Q: What are we starting from, and how does the binder sit?

The target, a lipid/polyisoprenoid-binding YceI-like domain-containing protein from an unclassified Gilvibacter: MSVFAQIEHELSFTIKNFGVNVDGSFGASKVMGTLDLNNPQQTKLEATVDVKTIDTGNSTRDEHLKEAEYFDAVNFPEIRFRSIALAVVGLNNYQLSGILTIKGSSQEVAIPLELETDGSQYLKGELSINRLDFGVGGRSLILSKTVVISLRLEVPKS

The starting design, a 65-residue minibinder: SEEEEEIEKEIRKSLKELIPPTKEALKNPSKLEQARKKIAYYFSTVKEVGGDVEKYKKEFLKAVQ

The two are predicted to dock like this:
């Protein structure tokens, strides 16, 4: 029987500024739910990210990203993900589908995940999104449209 | 190098696009705060990627006058 728990995770993203990769993270994020690779059909994951904790290593950019044109952190303080399904697509390969909500706009996404074992079991993957699909900024003079999100979820022991 | 040329191209493209809204903001004080924030972000990013901030500031100031 799968147990509802807080899921240990790593979450980061990469965007380009003038074509140069910039890594970013959020200081506060939480993943809750059930994740049991023996019962992937029981998977139910919810994630929240606190927008005001964004850290791209440049305080001027971080302030800019929280403004109304971009994340609008005052009105939309959280980014949310809610799972739909975890499908087995190969021996060590899964696909996590769900709804990603940024700035009040929701989009269905599919995240390819690979099972890795390093003492514990982890699901690791990347998701590419177009920030304009969520209304996060318009065409930018500096900031790329594509955001590559990287995640690593620790599979709870049963 | 090719990477430095691409960065320079992006810097110049963005500078050209920054000029008209800045000129408008100089004529319309209600737009000044937004313009200042965009200018600050632009030059902070130029510095971060190793661009010549002083050169582009001179070009920018000349163009918006």
């Amino acid at each position: 029987m799968s147990v509802f728990a807080q899921i240990e995770h790593e979450l980061s993203f990469t965007i380009k500024n003038f074509g140069v990769n910039v890594d970013g993270s959020f200081g506060a994020s939480k993943v809750m739910g059930t994740l049991d690779l023996n019962n992937p059909q029981q998977t139910k994951l919810e994630a929240t990210v606190d927008v005001k904790t964004i850290d791209t290593g440049n305080s001027t950019r971080d302030e800019h990203l929280k403004e109304a044109e971009y994340f609008d952190a005052v009105n939309f303080p959280e980014i949310r993900f809610r799972s739909i399904a975890l499908a087995v697509v190969g021996l060590n390969n899964y696909q996590l589908s769900g709804i990603l909500t940024i700035k009040g706009s929701s989009q269905e996404v599919a995240i390819p995940l690979e099972l890795e074992t390093d003492g514990s079991q982890y699901l690791k993957g990347e998701l590419s999104i177009n920030r304009l699909d969520f209304g996060v900024g318009g065409r930018s003079l500096i900031l790329s449209k594509t955001v590559v999100i990287s995640l690593r979820l620790e599979v709870p022991k049963s | 190098s090719e990477e430095e040329e691409e960065i320079e191209k992006e810097i110049r493209k963005s500078l050209k696009e920054l000029i008209p809204p800045t000129k408008e903001a100089l004529k319309n004080p209600s737009k000044l705060e937004q313009a200042r924030k965009k200018i600050a972000y632009y030059f902070s990013t130029v510095k971060e990627v190793g661009g010549d901030v002083e050169k582009y500031k001179k070009e920018f100031l000349k163009a918006v006058q």

A: It has no reliable placement on the target. All structures and binding changes here come from computational prediction, with nothing measured at the bench.

Q: What does T45M, in the binder's second helix, do?

A: It is predicted to improve binding greatly. The design now settles into place, with M45 against target N17, F18, R61 and I142 and a backbone hydrogen bond with N17. Long, flexible methionine probably reaches nonpolar surface that short threonine cannot. This candidate becomes the parent sequence.

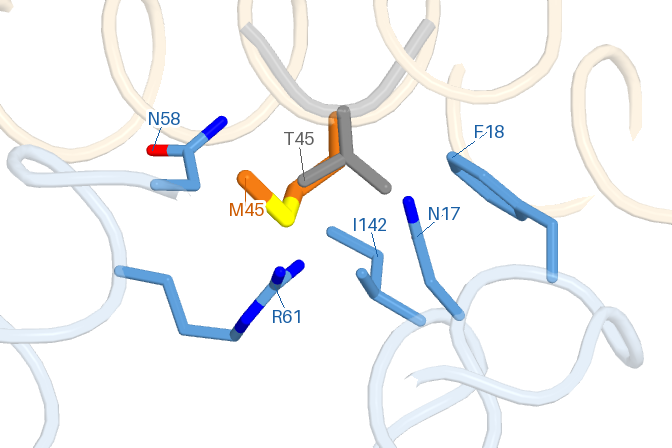
T45M, with the old side chain in gray, the new in orange, and target N17, F18, N58, R61 and I142 in blue. Each close-up shows one of several predicted models, with close polar atoms joined by dashes; the description keeps to bonds found in a majority of the models.

Q: And S44H next door?

A: The predicted effect is strongly negative. Like serine, histidine hydrogen-bonds to target N58 and touches T60. Elsewhere, binder L18 gains target L141 and binder E48 gains a hydrogen bond to N58, but binder S14 loses target F18 and M45 loses target N17. The larger ring may shift the binder's seating, and the parent keeps serine.

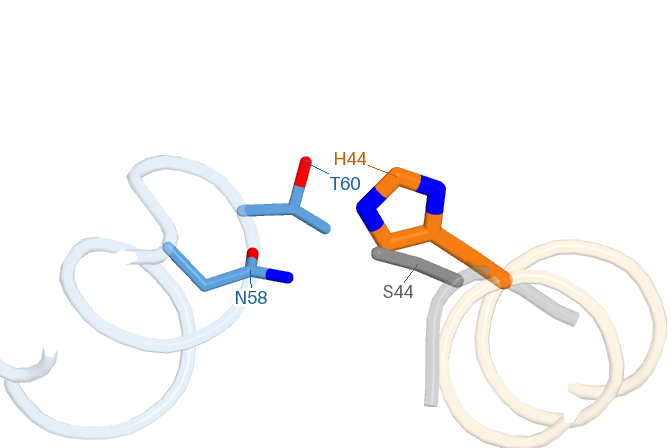
S44H beside target N58 and T60.

Q: What about S14A, in the first helix?

A: That is a predicted gain, and it is carried forward. Both residues lie against target F18 and L141, so no new partner explains it. Alanine plausibly helps by removing a hydroxyl from a greasy spot and by favoring the helix.

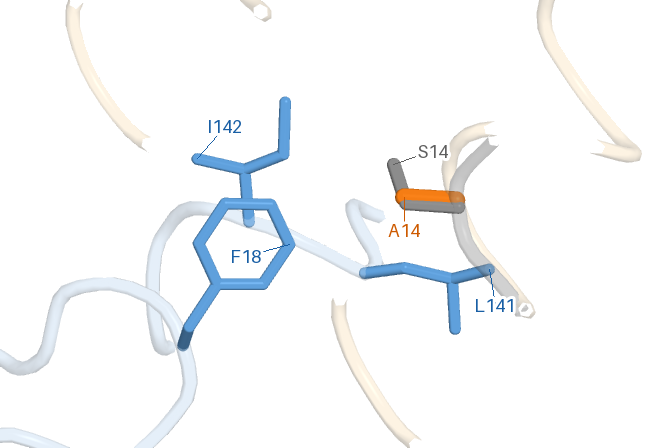
S14A with target F18, L141 and I142.

Q: How does M45W fare?

A: It is a much poorer predicted binder. Methionine fitted among target N17, F18, R61 and I142, whereas tryptophan leaves no dependable pose. Its rigid double ring may be too bulky for that space.

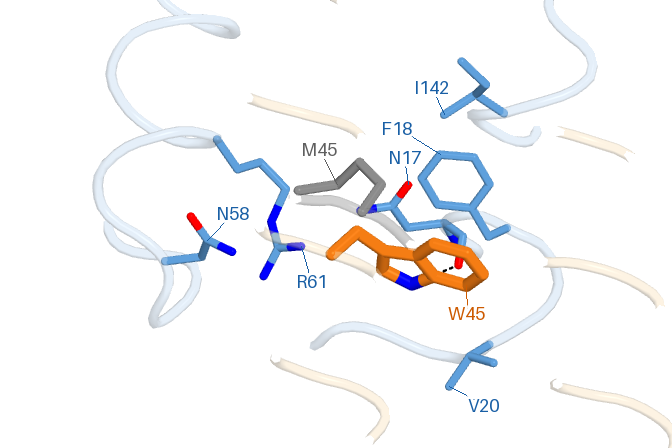
M45W with target N17, F18, V20, N58, R61 and I142.

Q: What happens with E17D and M45R together?

A: The pair is computed to be highly unfavorable. In the parent, binder E17 rests on target L141 and M45 sits beside target F18 and R61, but this candidate cannot be placed reliably. Arginine near R61 could be repelled, though the two substitutions' effects cannot be separated.

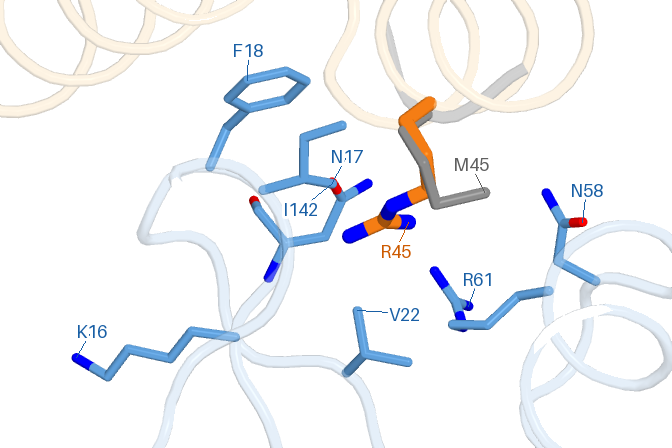
M45R overlaid on the parent's pose, with target K16, N17, F18, V22, N58, R61 and I142.

Q: And E17K with E48S, one in each helix?

A: A large predicted loss, with no settled pose. Binder E48 had hydrogen-bonded to target N17 and formed a salt bridge with R61, and serine is uncharged and far shorter. The residue resting on target L141 changes too, so this candidate alone cannot identify the cause.

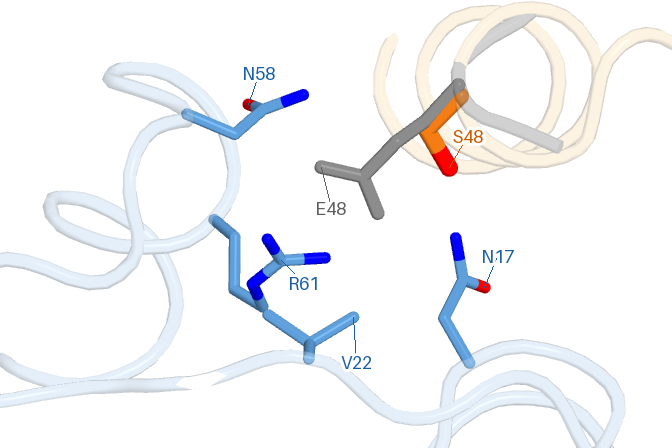
E48S overlaid on the parent's pose, with target N17, V22, N58 and R61.

Q: What does E17K do by itself?

A: Predicted binding is essentially unchanged, so the parent stays. Lysine leans on target L141 as glutamate did, suggesting that the carbon stretch of the side chain matters more than its charge. This points to E48S as the likely source of the pair's loss.

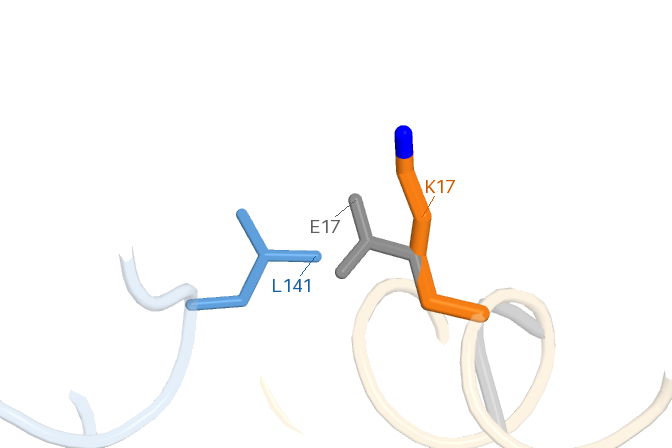
E17K next to target L141.

Q: How about A14S combined with M45D?

A: Together they are predicted to impair binding severely. Binder A14 had touched target F18 and L141, and M45 had touched F18 and I142 among others, but now the placement is uncertain. The binder held a pose with S14 earlier, so suspicion falls on the aspartate.

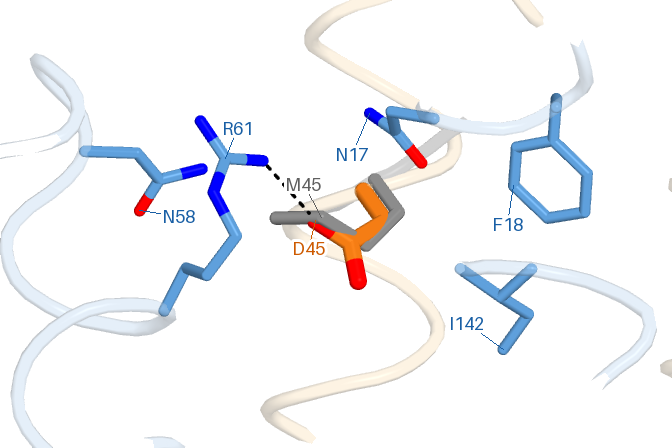
M45D with target N17, F18, N58, R61 and I142.

Q: What comes of Y41N, in the second helix?

A: The predicted effect is sharply negative. Tyrosine spreads across target T60, R61, H64 and I142, while asparagine reaches only H64. A small amide seems unable to replace the ring's broad surface.

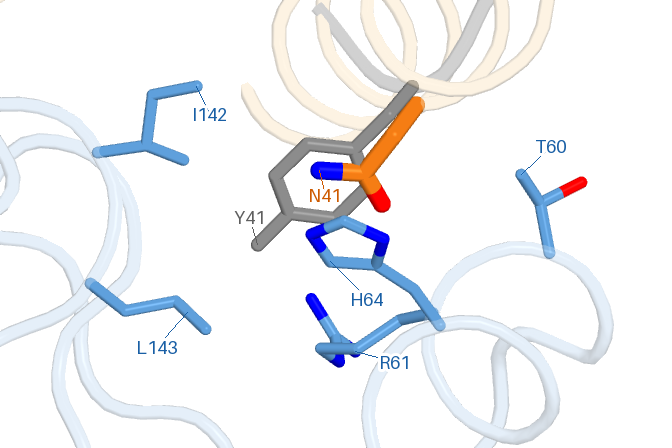
Y41N with target T60, R61, H64, I142 and L143.

Q: And M45D alone?

A: It is a far poorer predicted binder. Methionine's contacts with target N17, F18, R61 and I142 give way to no reliable pose, so this substitution suffices for a large loss. Even with R61 nearby, a short, charged side chain apparently suits this largely nonpolar spot badly.

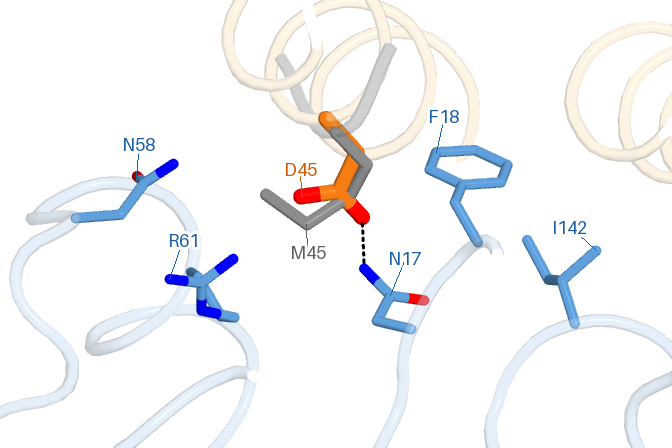
M45D amid target N17, F18, N58, R61 and I142.

Q: What does A14P do?

A: It is computed to be very unfavorable. Proline keeps alanine's contacts with target F18 and L141 and adds I142, so lost partners are not the explanation. It lacks the backbone NH needed for helical hydrogen bonding and probably strains the first helix.

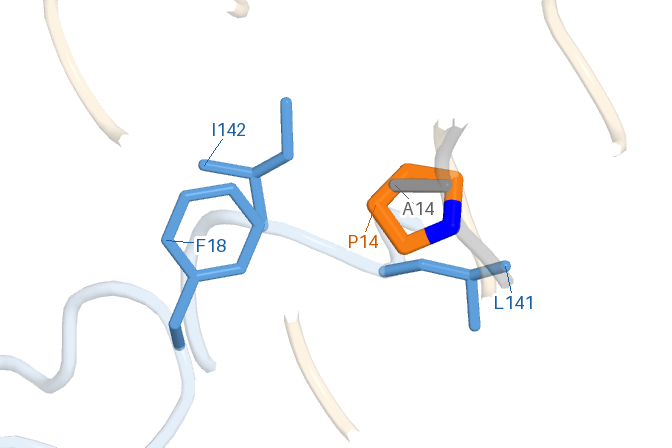
A14P with target F18, L141 and I142.

Q: What about E48R?

A: That brings a large predicted loss. Glutamate's hydrogen bond to target N17 and salt bridge with R61 vanish, arginine finds no consistent partner, and the binder sits differently. As with serine, losing the acid likely matters, and a positive charge may also repel R61.

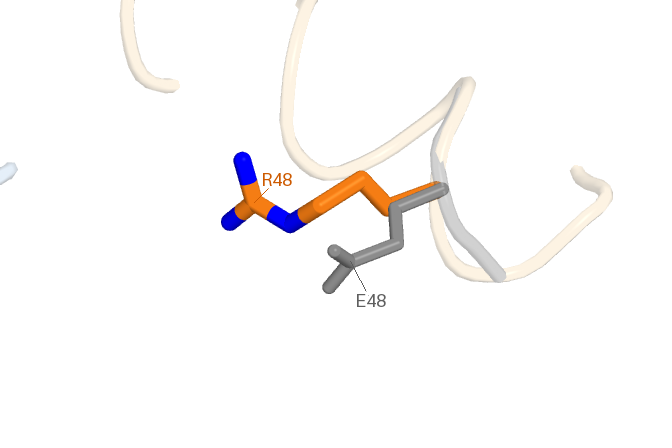
E48R, with the parent overlaid on the new pose and no target residue near enough to draw.

Q: How does Y41Q turn out?

A: It is predicted to impair binding heavily. Tyrosine's contacts with target T60, R61, H64 and I142 are lost along with any dependable pose. Glutamine is longer than asparagine, but it too lacks a flat aromatic face.

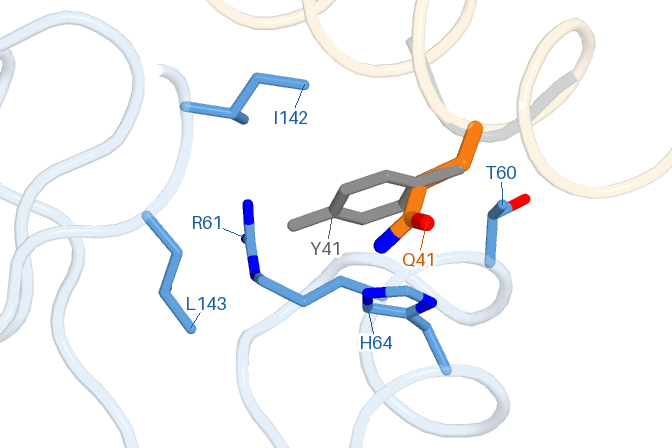
Y41Q overlaid on the parent's pose, with target T60, R61, H64, I142 and L143.

Q: And Y41H?

A: This is also a much poorer predicted binder. Histidine retains target T60, H64 and I142 but misses R61. A smaller, more polar ring appears insufficient, perhaps because tyrosine's reach to the arginine matters.

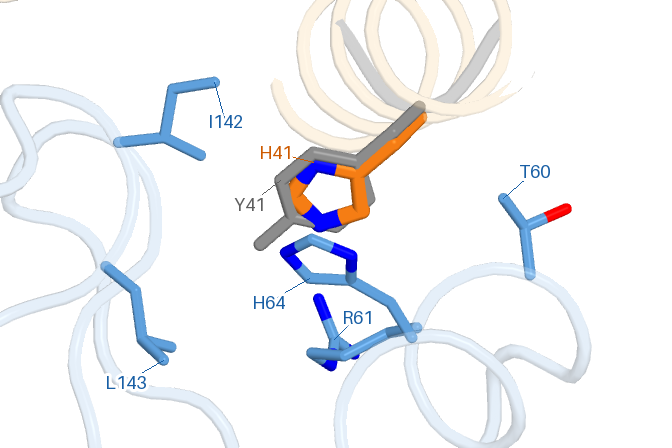
Y41H with target T60, R61, H64, I142 and L143.

Q: What do E10D and E17L do in the first helix?

A: The predicted effect is positive, and both enter the parent sequence. Binder E10 only grazed target F18 and L141, whereas D10 rests against F18. Binder L17 meets target L141 as glutamate did, but with a fully nonpolar side chain, which may pack better. Neither is tested alone, so the credit belongs to the pair.

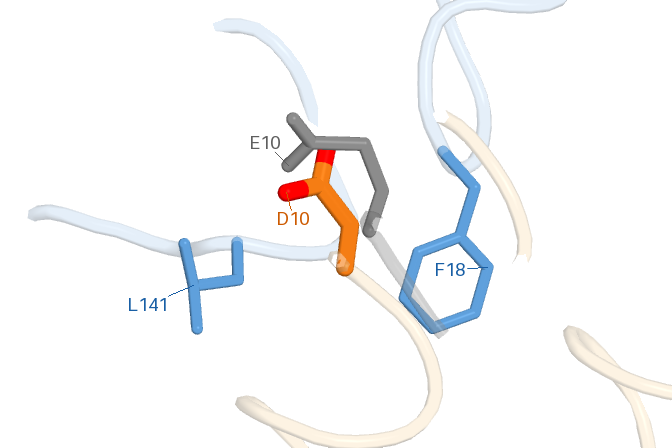
E10D with target F18 and L141.

Q: And V46I, in the second helix?

A: It is computed to be unfavorable, so valine stays. Both residues touch target F18. Binder Y41 gains target T60 and binder Y42 trades F18 for I142, while binder I7 loses target V20. The extra carbon may crowd the packing around F18.

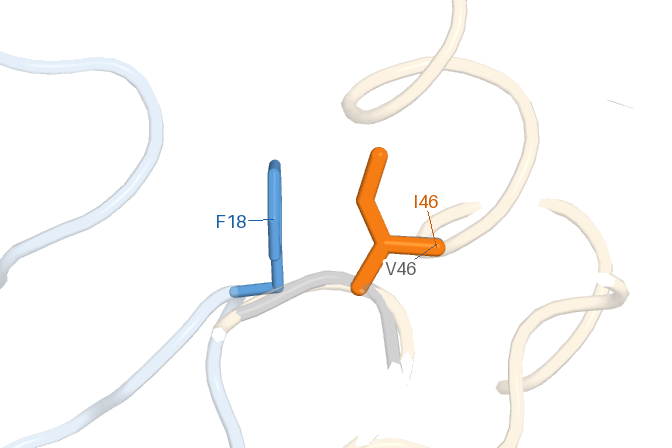
V46I against target F18.

Q: Which design comes out best overall?

A: The one carrying E10D, S14A, E17L and T45M. It is a far better predicted binder than the start, with a confidently modelled interface.

Its sequence: SEEEEEIEKDIRKALKLLIPPTKEALKNPSKLEQARKKIAYYFSMVKEVGGDVEKYKKEFLKAVQ

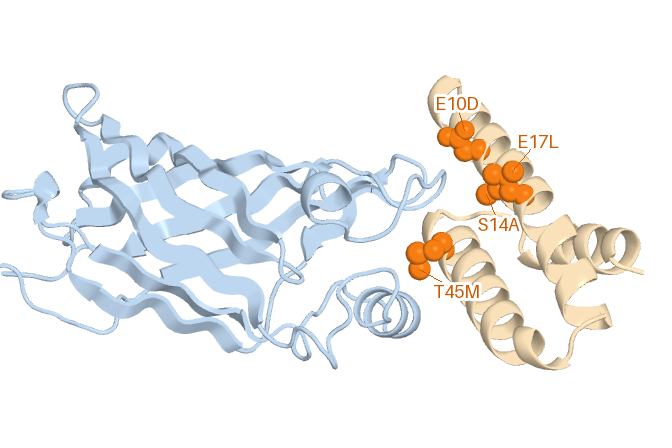
The final complex, with the target in pale blue, the binder in pale orange and side chains that differ from the start as orange spheres.

Q: So what does this target want from a binder?

A: The predictions favor a mostly nonpolar face wrapped around the target's loop residue F18, supplied by binder I11, A14, Y42, M45, V46 and V49, with D10 alongside. Binder I7 and V49 cover target V20, while K13, A14 and L17 meet target L141.

Position 45 does best with flexible, nonpolar methionine, and position 41 with tyrosine's broad ring across target R61, H64 and I142. Position 48 favors glutamate, paired with target R61 and N17. Small side chains suit the tight spots: alanine at 14, valine at 46, and serine at 44, which hydrogen-bonds to target N58. Position 17 tolerates either charge. Binder K37 and K38 form modelled salt bridges with target E67 and E69, though no substitution tests them.

The predictions argue against short, charged or very bulky residues at 45, smaller polar residues at 41, losing the acid at 48, proline at 14, and added bulk at 44 or 46.